A lysine on an exposed beta strand marked this site on the target, a DUF1652 domain-containing protein from Pseudomonas. Threonine-rich strands lay beside it, with acidic loops and helix-borne arginines around the edges. The binder was a nanobody, numbered here sequentially along the chain, as is the target. All structures were modelled, so every effect on binding is a prediction rather than a measurement.

Target: MFLSALELRNIIESSFLPKRCQCTLTPELSMTIKVYSDRETDHLDLIKTGIDAKHLNGCREINELITELREDMQKRADVQPLHPDRKAL

Starting nanobody: QVQLQESGGGLVQAGGSLRLSCAASGSLSSFSEAGWYRQAPGKLRELVAAITRSGSAAYADSVKGRFTISRDNAKNTVYLQMNSLKAEDTAVYYCNAELWTPDGTIQYWGQGTQVTVSS

Here is the predicted structure of the unmutated complex.
């Protein structure tokens, strides 16, 4: 099973909608994922880089990556909390 | 085609500073984002810093507080100021520019410049 670079990028980028996500690959298949905040700012919620895309060759591997990225984003949000507006929303 | 040329690499002692420059052959303001990647021996190329057309900058955790990216559109140049250098910063540094299109991101790369940090 082979995904093209475009197919891989589309899968990863769509997994973070409605947030803008940009996935790029170097010629050596080193992947960088940038997830921007929900606002129209260029502020990044997450950067993950140096990912070996050669090992992203199936749904399991891709889902595990996406899960890890979502956990990492949550950890970064917890470190920079908006102090007063913790709500049960 | 767009050409990117890095300069400013070299040998520097730990704790020292170095400034990398990347000159673009076309108008730098036409790119959505510019940045620096690095590749250490035996490792994959990784993003170090990026700066958008609007001037918003982002950094890898490993360099935050030590490196500063900036751009000068009049000179068509992107800079990386590297302070408090460590041995682990030793790598080939690549300039990168991105054009964001509805069909995806087009990337342009320089040839790389070596930075070596000695103890």
């Amino acid at each position: 099973m082979f995904l093209s670079a475009l197919e891989l990028r589309n899968i990863i980028e769509s997994s973070f909608l409605p947030k803008r996500c940009q996935c790029t690959l170097t010629p050596e298949l080193s992947m960088t994922i940038k997830v921007y905040s929900d606002r129209e700012t260029d502020h990044l919620d997450l950067i993950k880089t140096g990912i070996d895309a050669k090992h992203l060759n199936g749904c399991r591997e891709i889902n595990e990556l996406i899960t890890e990225l979502r956990e990492d984003m949550q950890k970064r949000a917890d470190v920079q909390p908006l102090h007063p507006d913790r709500k049960a929303l | 085609q767009v050409q990117l040329q890095e300069s400013g690499g070299g040998l520097v002692q730990a704790g020292g500073s170095l400034r990398l420059s990347c000159a673009a052959s076309g108008s730098l303001s036409s790119f959505s984002e510019a940045g620096w990647y690095r590749q250490a021996p035996g490792k994959l190329r990784e993003l170090v810093a990026a700066i958008t057309r609007s001037g918003s900058a982002a950094y890898a955790d490993s360099v935050k507080g030590r490196f500063t990216i900036s751009r000068d559109n009049a000179k068509n140049t992107v800079y990386l100021q590297m302070n408090s250098l460590k041995a682990e910063d030793t790598a080939v540094y690549y300039c990168n520019a991105e054009l964001w299109t509805p069909d995806g991101t087009i990337q342009y790369w320089g040839q790389g410049t070596q930075v070596t940090v000695s103890s």

At the outset, binder E33 and E98 formed salt bridges with that lysine, target K34. CDR2 met target D42, CDR3 lay over target Q22 and T24, and framework residues 44 to 47 covered the surface around target S30, T32 and T49.

## Variant 1: T52V

Binder T52, in CDR2, packed against target D42 and hydrogen-bonded to it. With valine there, the modelled interaction got weaker. Valine has nearly the same shape and kept the packing, but it lacks the hydroxyl, which probably left the carboxylate less well satisfied.

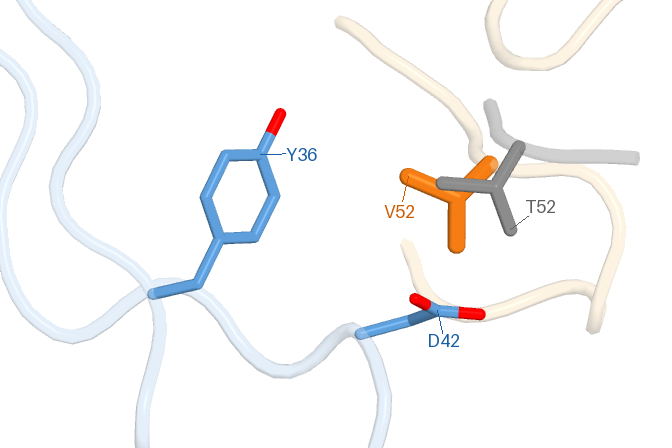
T52V near target Y36 and D42, with the old side chain gray, the new one orange and target residues blue. Here and below, any dashes link polar atoms that lie close in one sampled model; the text counts only contacts that most of the models share.

## Variant 2: A34L and Q107E

Binder A34 in CDR1 had no steady target contact, while Q107 in CDR3 rested on target T24. The pair brought a large predicted loss, and no reliable pose emerged. Leucine may have crowded the nanobody's own structure, or the new charge may have suited the strand poorly; this variant could not separate the two.

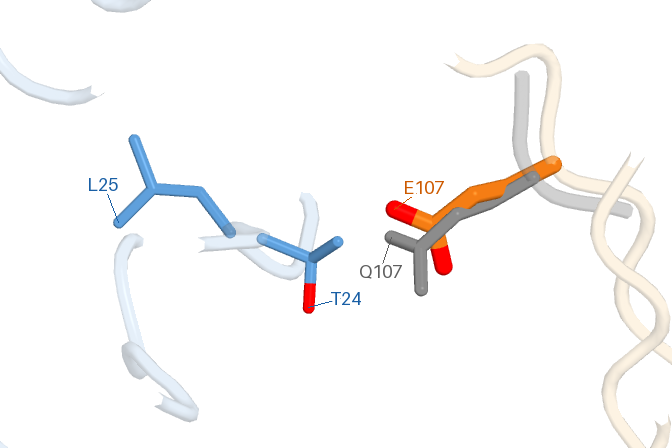
Q107E, overlaid on the earlier pose, with target T24 and L25.

## Variant 3: W100L

The CDR3 tryptophan lay against target Q22. Leucine scored below the starting design. It found no lasting contact, and the salt bridge from binder D61 to target R76 also disappeared. A flat ring probably covers the glutamine better than a shorter, branched side chain can.

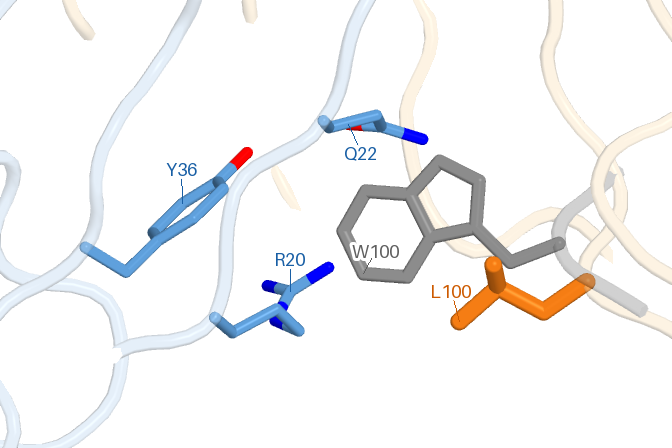
W100L with target R20, Q22 and Y36.

## Variant 4: E98K

Besides pairing with target K34, binder E98 hydrogen-bonded to target Q22. Reversing its charge was predicted to diminish binding sharply. The complex could not be placed with confidence, plausibly because the new lysine and K34 repelled each other.

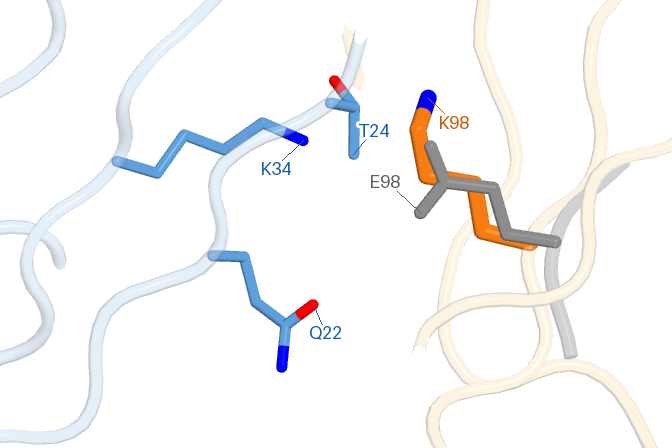
E98K with target Q22, T24 and K34.

## Variant 5: E98N

The same glutamate, partner to target Q22 and K34, became a shorter, neutral amide. The modelled interaction got stronger, and this variant became the running best.

N98 only grazed target T24, but the surrounding CDR3 contacts changed. Binder T101 gained a backbone hydrogen bond with target R9, and binder Q107 traded its packing on T24 for a hydrogen bond to the backbone of target L25. The salt bridge at 98 was thus dispensable, and a smaller polar residue may have let the loop settle better.

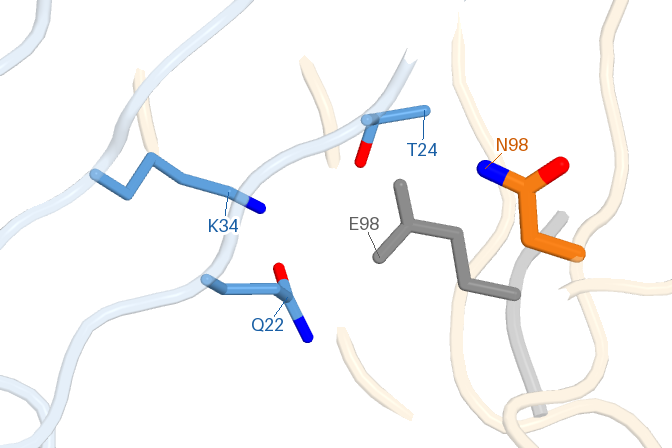
E98N with target Q22, T24 and K34.

## Variant 6: S54F and S56V

In the running best, binder S54 brushed target D42 and S56 packed against it. Making both hydrophobic was expected to hurt considerably. The new residues kept similar contacts, while the bond between binder T101 and target R9 was lost. Stripping hydroxyls from around an aspartate was a likely cost, though neither mutation was tested alone.

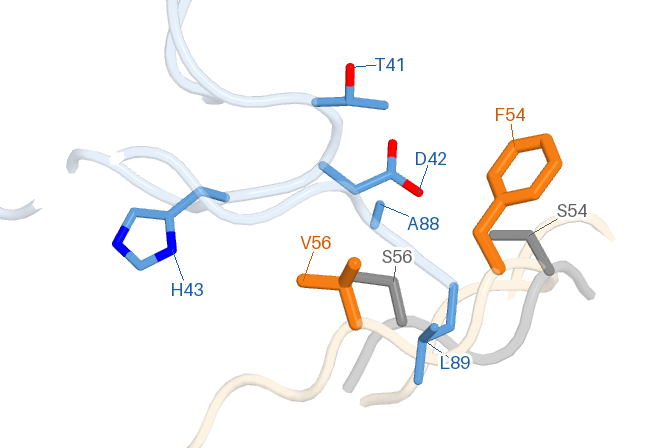
S54F and S56V with target T41, D42 and H43.

## Variant 7: A58N and D103S

Binder A58 in CDR2 lightly touched target K34, L44 and I47, and D103 in CDR3 just reached target L6. This variant scored far below the running best. N58 packed on L44, S103 still skimmed L6, and binder T101 lost its bond to target R9. These contacts did not reveal which mutation was responsible.

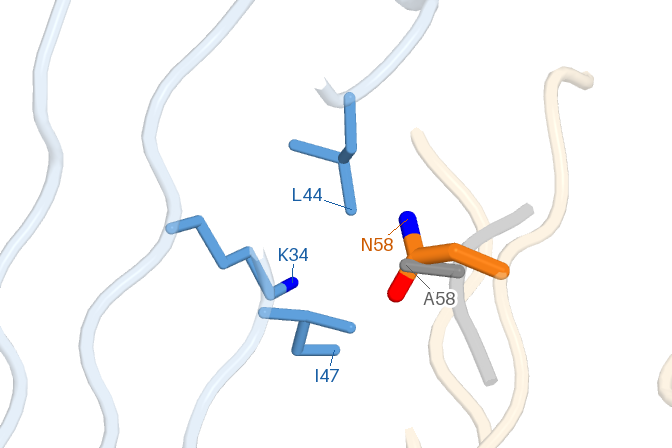
A58N with target K34, L44 and I47.

## Variant 8: W100F and T101N

Binder W100 sat on target Q22, and its neighbour T101 made the backbone hydrogen bond with target R9. Together the mutations gave a predicted gain, and both joined E98N in the running best.

F100 covered target T24 as well as Q22, while N101 preserved the bond to R9. The smaller ring may have fitted the strand more closely, but the credit belonged to the pair.

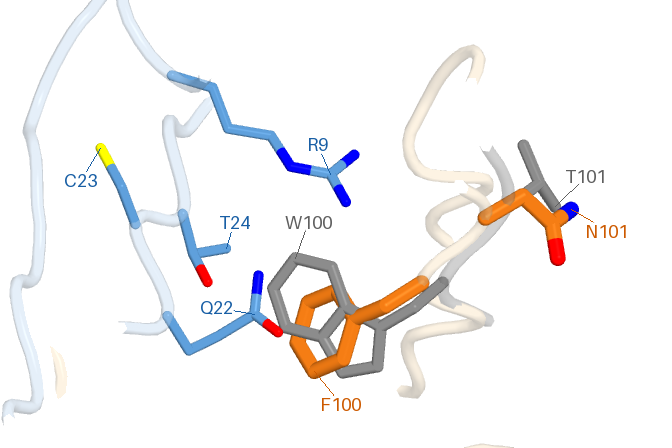
W100F and T101N with target R9, Q22, C23 and T24.

## Variant 9: F100K

Lysine replaced the binder's ring over target Q22 and T24. The modelled interaction became much weaker, with no dependable pose. A flexible, charged chain was presumably a poor substitute for a flat surface, particularly near target R9.

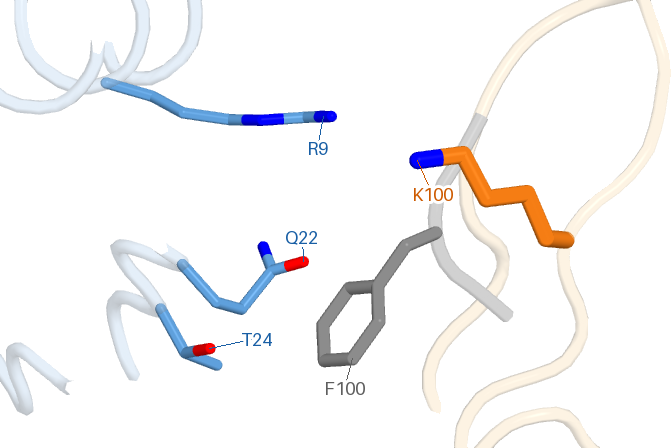
F100K, overlaid on the earlier pose, with target R9, Q22 and T24.

## Variant 10: Y59V and N98L

Binder Y59 in CDR2 made only glancing contact with target I47, as N98 did with target T24. The result was a steep predicted loss.

V59 still grazed I47, and L98 brushed target Q22 and K34. Binder E33 and T52 gained hydrogen bonds, but those from binder N101 and T105 to target R9 vanished, as did that from binder S56 to target D42. Leucine may have disturbed CDR3 in this polar spot, although removing the tyrosine could also have mattered.

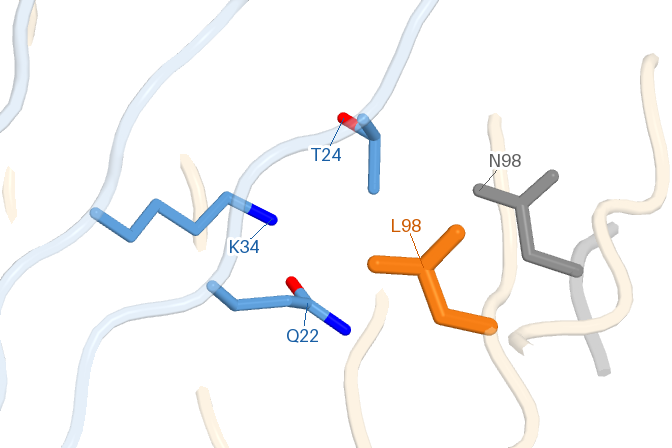
N98L with target Q22, T24 and K34.

## Variant 11: A58V

Binder A58, at the fringe of target K34, L44 and I47, was now changed alone. Valine was predicted to diminish binding greatly. It packed on L44, as asparagine had, and no other contact changed to explain the result. The space may simply have been too tight for more than a methyl group.

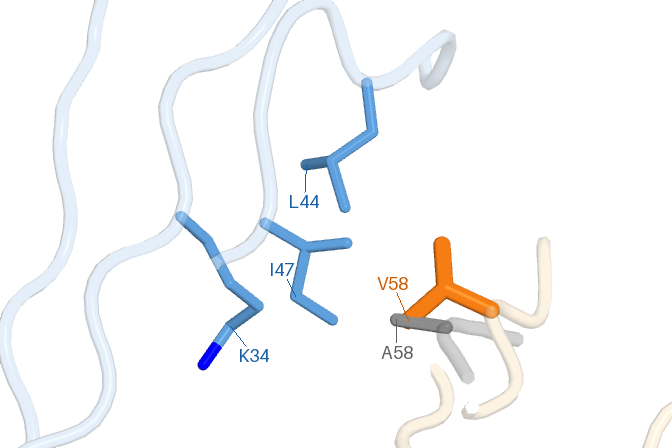
A58V with target K34, L44 and I47.

## Variant 12: F100S

Serine took the place of the binder phenylalanine lying across target Q22 and T24. It scored well below the running best. S100 held no steady contact, and binder N101 and T105 both let go of target R9. This suggested that the ring also positioned the rest of CDR3.

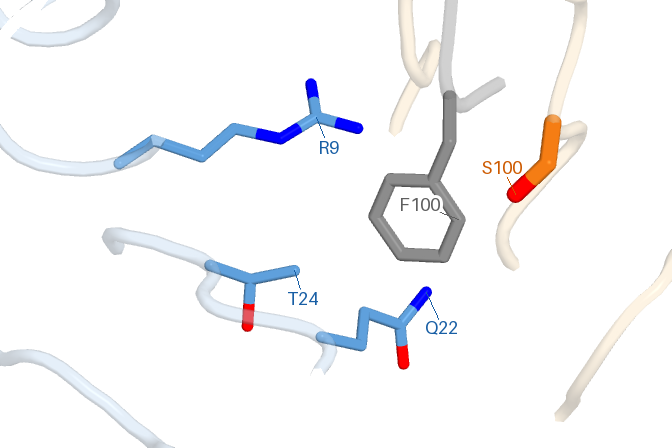
F100S with target R9, Q22 and T24.

## Variant 13: E33D and Y59H

Binder E33 in CDR1 supplied the remaining salt bridge to target K34, while Y59 skimmed target I47. The combination was expected to hurt badly, and its pose was uncertain. Aspartate keeps the charge but may have fallen short of the lysine; an effect of the histidine could not be excluded.

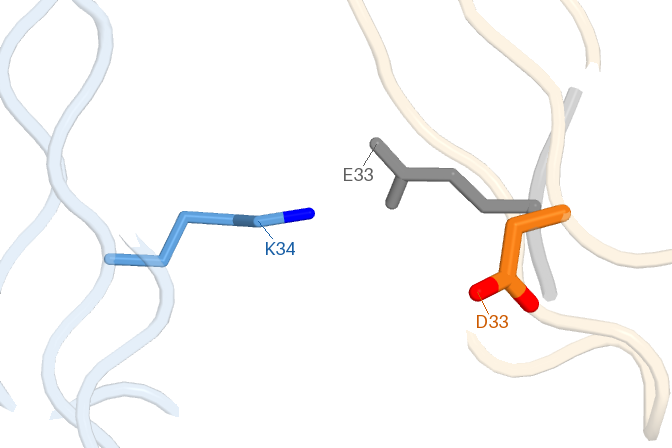
E33D, overlaid on the earlier pose, with target K34.

## Variant 14: G104L

Binder G104 in CDR3 lay just within reach of target L6 and R9. Leucine caused a large predicted loss and left no convincing pose. It could have collided with the target helix or blocked a backbone turn that glycine makes easily.

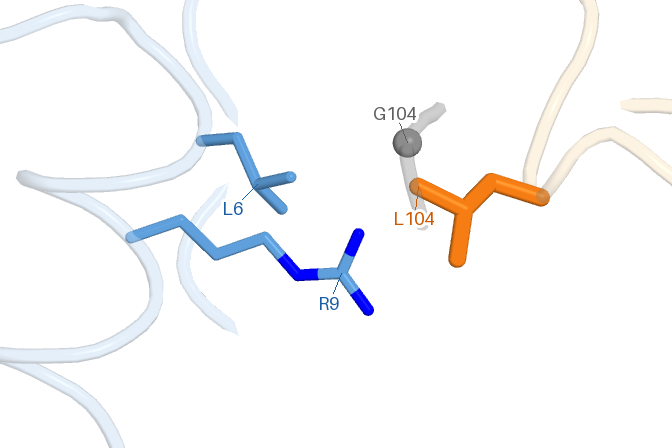
G104L, overlaid on the earlier pose, with target L6 and R9.

## Variant 15: E33S and T105Y

Binder E33 paired with target K34, and T105 hydrogen-bonded to target R9. With both replaced, the modelled interaction got far weaker, and no trustworthy pose remained. Serine could not form the salt bridge, and tyrosine was perhaps too long for the threonine's role. Either might have been enough.

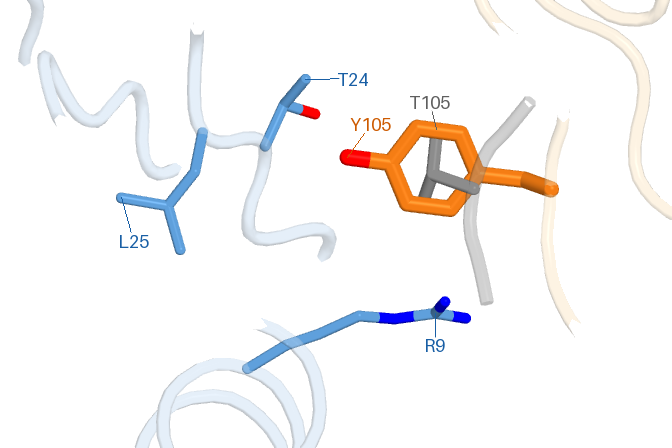
T105Y, overlaid on the earlier pose, with target R9, T24 and L25.

## Variant 16: F100L and Q107F

Binder F100 covered target Q22 and T24, and Q107 bonded to the backbone of target L25. This variant scored far below the running best.

The pose shifted: L100 made no steady contact, F107 merely grazed L25, and binder T105 lost target R9. Leucine's lack of contact echoed variant 3, and phenylalanine had no polar group to offer the backbone.

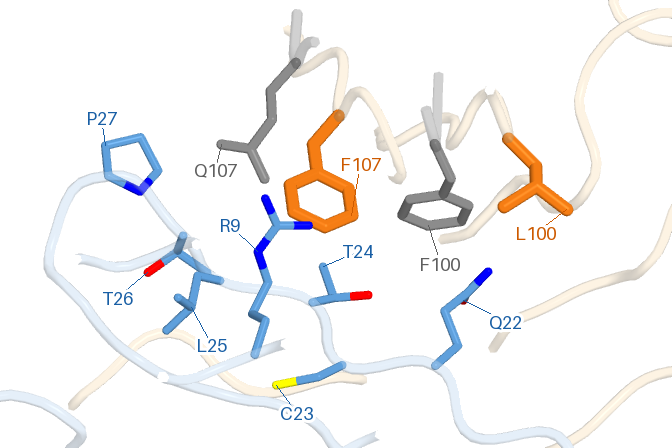
F100L and Q107F with target R9, Q22, T24 and L25.

## Variant 17: Q107E

The binder glutamine that bonded to the backbone of target L25 became glutamate, this time alone. That was predicted to diminish binding severely, and the pose was no longer reliable. Glutamate matches glutamine in size but cannot donate a hydrogen bond, so it may have set a negative charge against a backbone carbonyl.

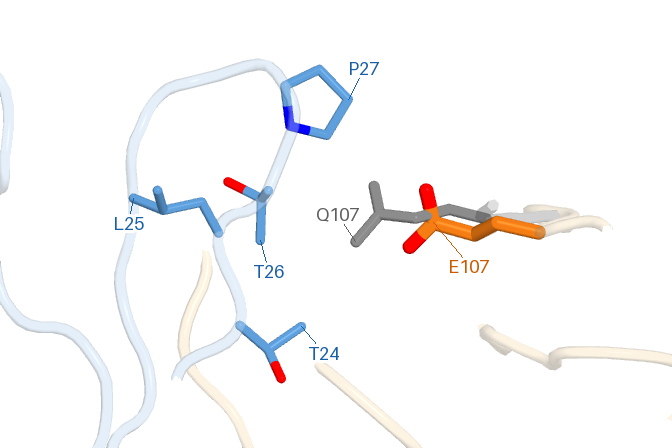
Q107E, overlaid on the earlier pose, with target T24, L25, T26 and P27.

## Variant 18: F100K and T105I

Binder F100 rested on target Q22 and T24, while T105 bonded to target R9. A heavy predicted loss followed. K100 had no stable contact, I105 only brushed target R9, C23 and T24, and binder N101 lost its bond to R9. Since F100K had been costly alone, isoleucine's share was unclear.

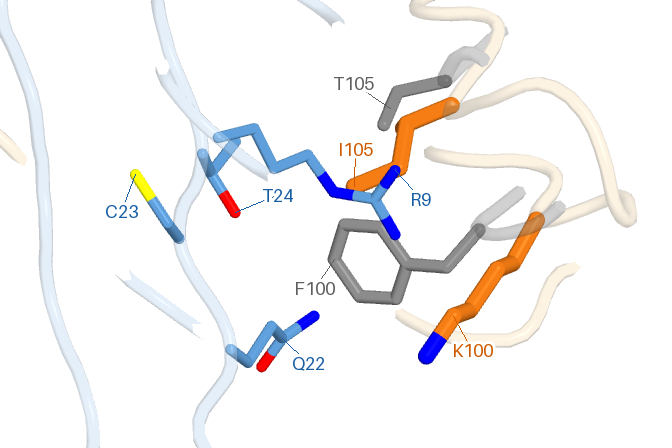
F100K and T105I with target R9, Q22, C23 and T24.

## Variant 19: F100H and Q107E

These mutations replaced the binder's ring on target Q22 and T24 and its amide at the target L25 backbone. They were expected to hurt substantially, and the model gave no confident placement. Q107E had done as much alone, so little could be learned about histidine.

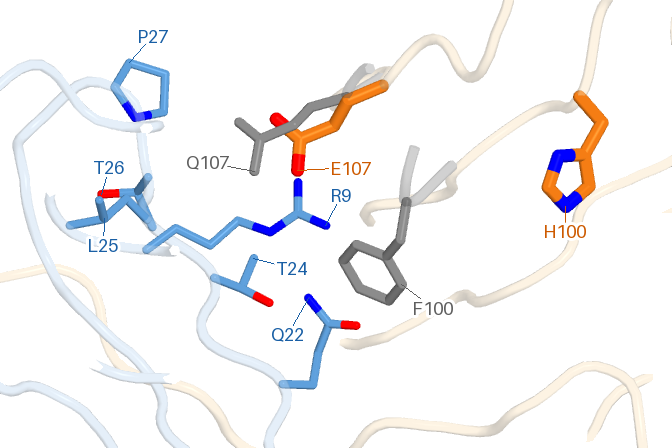
F100H and Q107E, overlaid on the earlier pose, with target R9, Q22, T24 and L25.

## What the target wanted

The best design overall was variant 8, carrying E98N, W100F and T101N. It scored far above the start, with a confidently predicted interface.

Final nanobody: QVQLQESGGGLVQAGGSLRLSCAASGSLSSFSEAGWYRQAPGKLRELVAAITRSGSAAYADSVKGRFTISRDNAKNTVYLQMNSLKAEDTAVYYCNANLFNPDGTIQYWGQGTQVTVSS

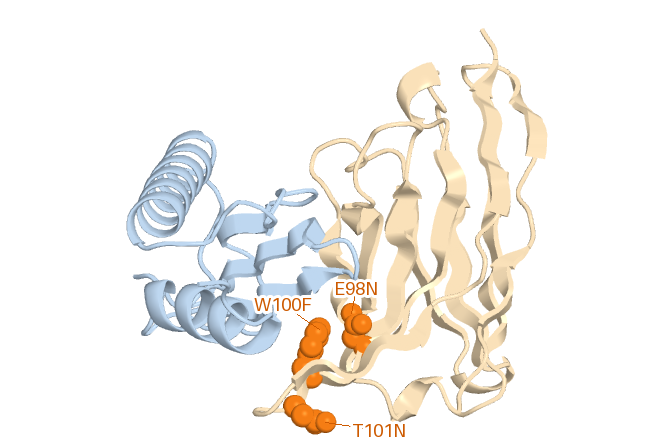
The final complex, with the target pale blue, the binder pale orange and the side chains changed from the start as orange spheres.

The framework carried much of this interface, although those contacts were never varied. Binder Y37 and W109 packed on target T26, binder L44 on target S30 and D52, and binder L47 on target T32 and T49. Binder R45 paired with target E28, and binder E46 bonded to target T49.

In CDR3, the predictions favored an aromatic ring at 100 over target Q22 and T24, a small neutral polar residue at 98, and glutamine at 107 for the target L25 backbone. Binder N101 and T105 held target R9, with glycine preferred at 104. Elsewhere they favored alanine at 58 and a hydroxyl at 52 near target D42. Serine at 56 and glutamate at 33, facing target D42 and K34, also seemed worth keeping, though they were changed only in pairs.

The changes to avoid, by these predictions, were lysine at 98 or 100, a non-aromatic residue at 100, an acid at 107, added bulk at 58 or 104, and hydrophobic replacements around target D42.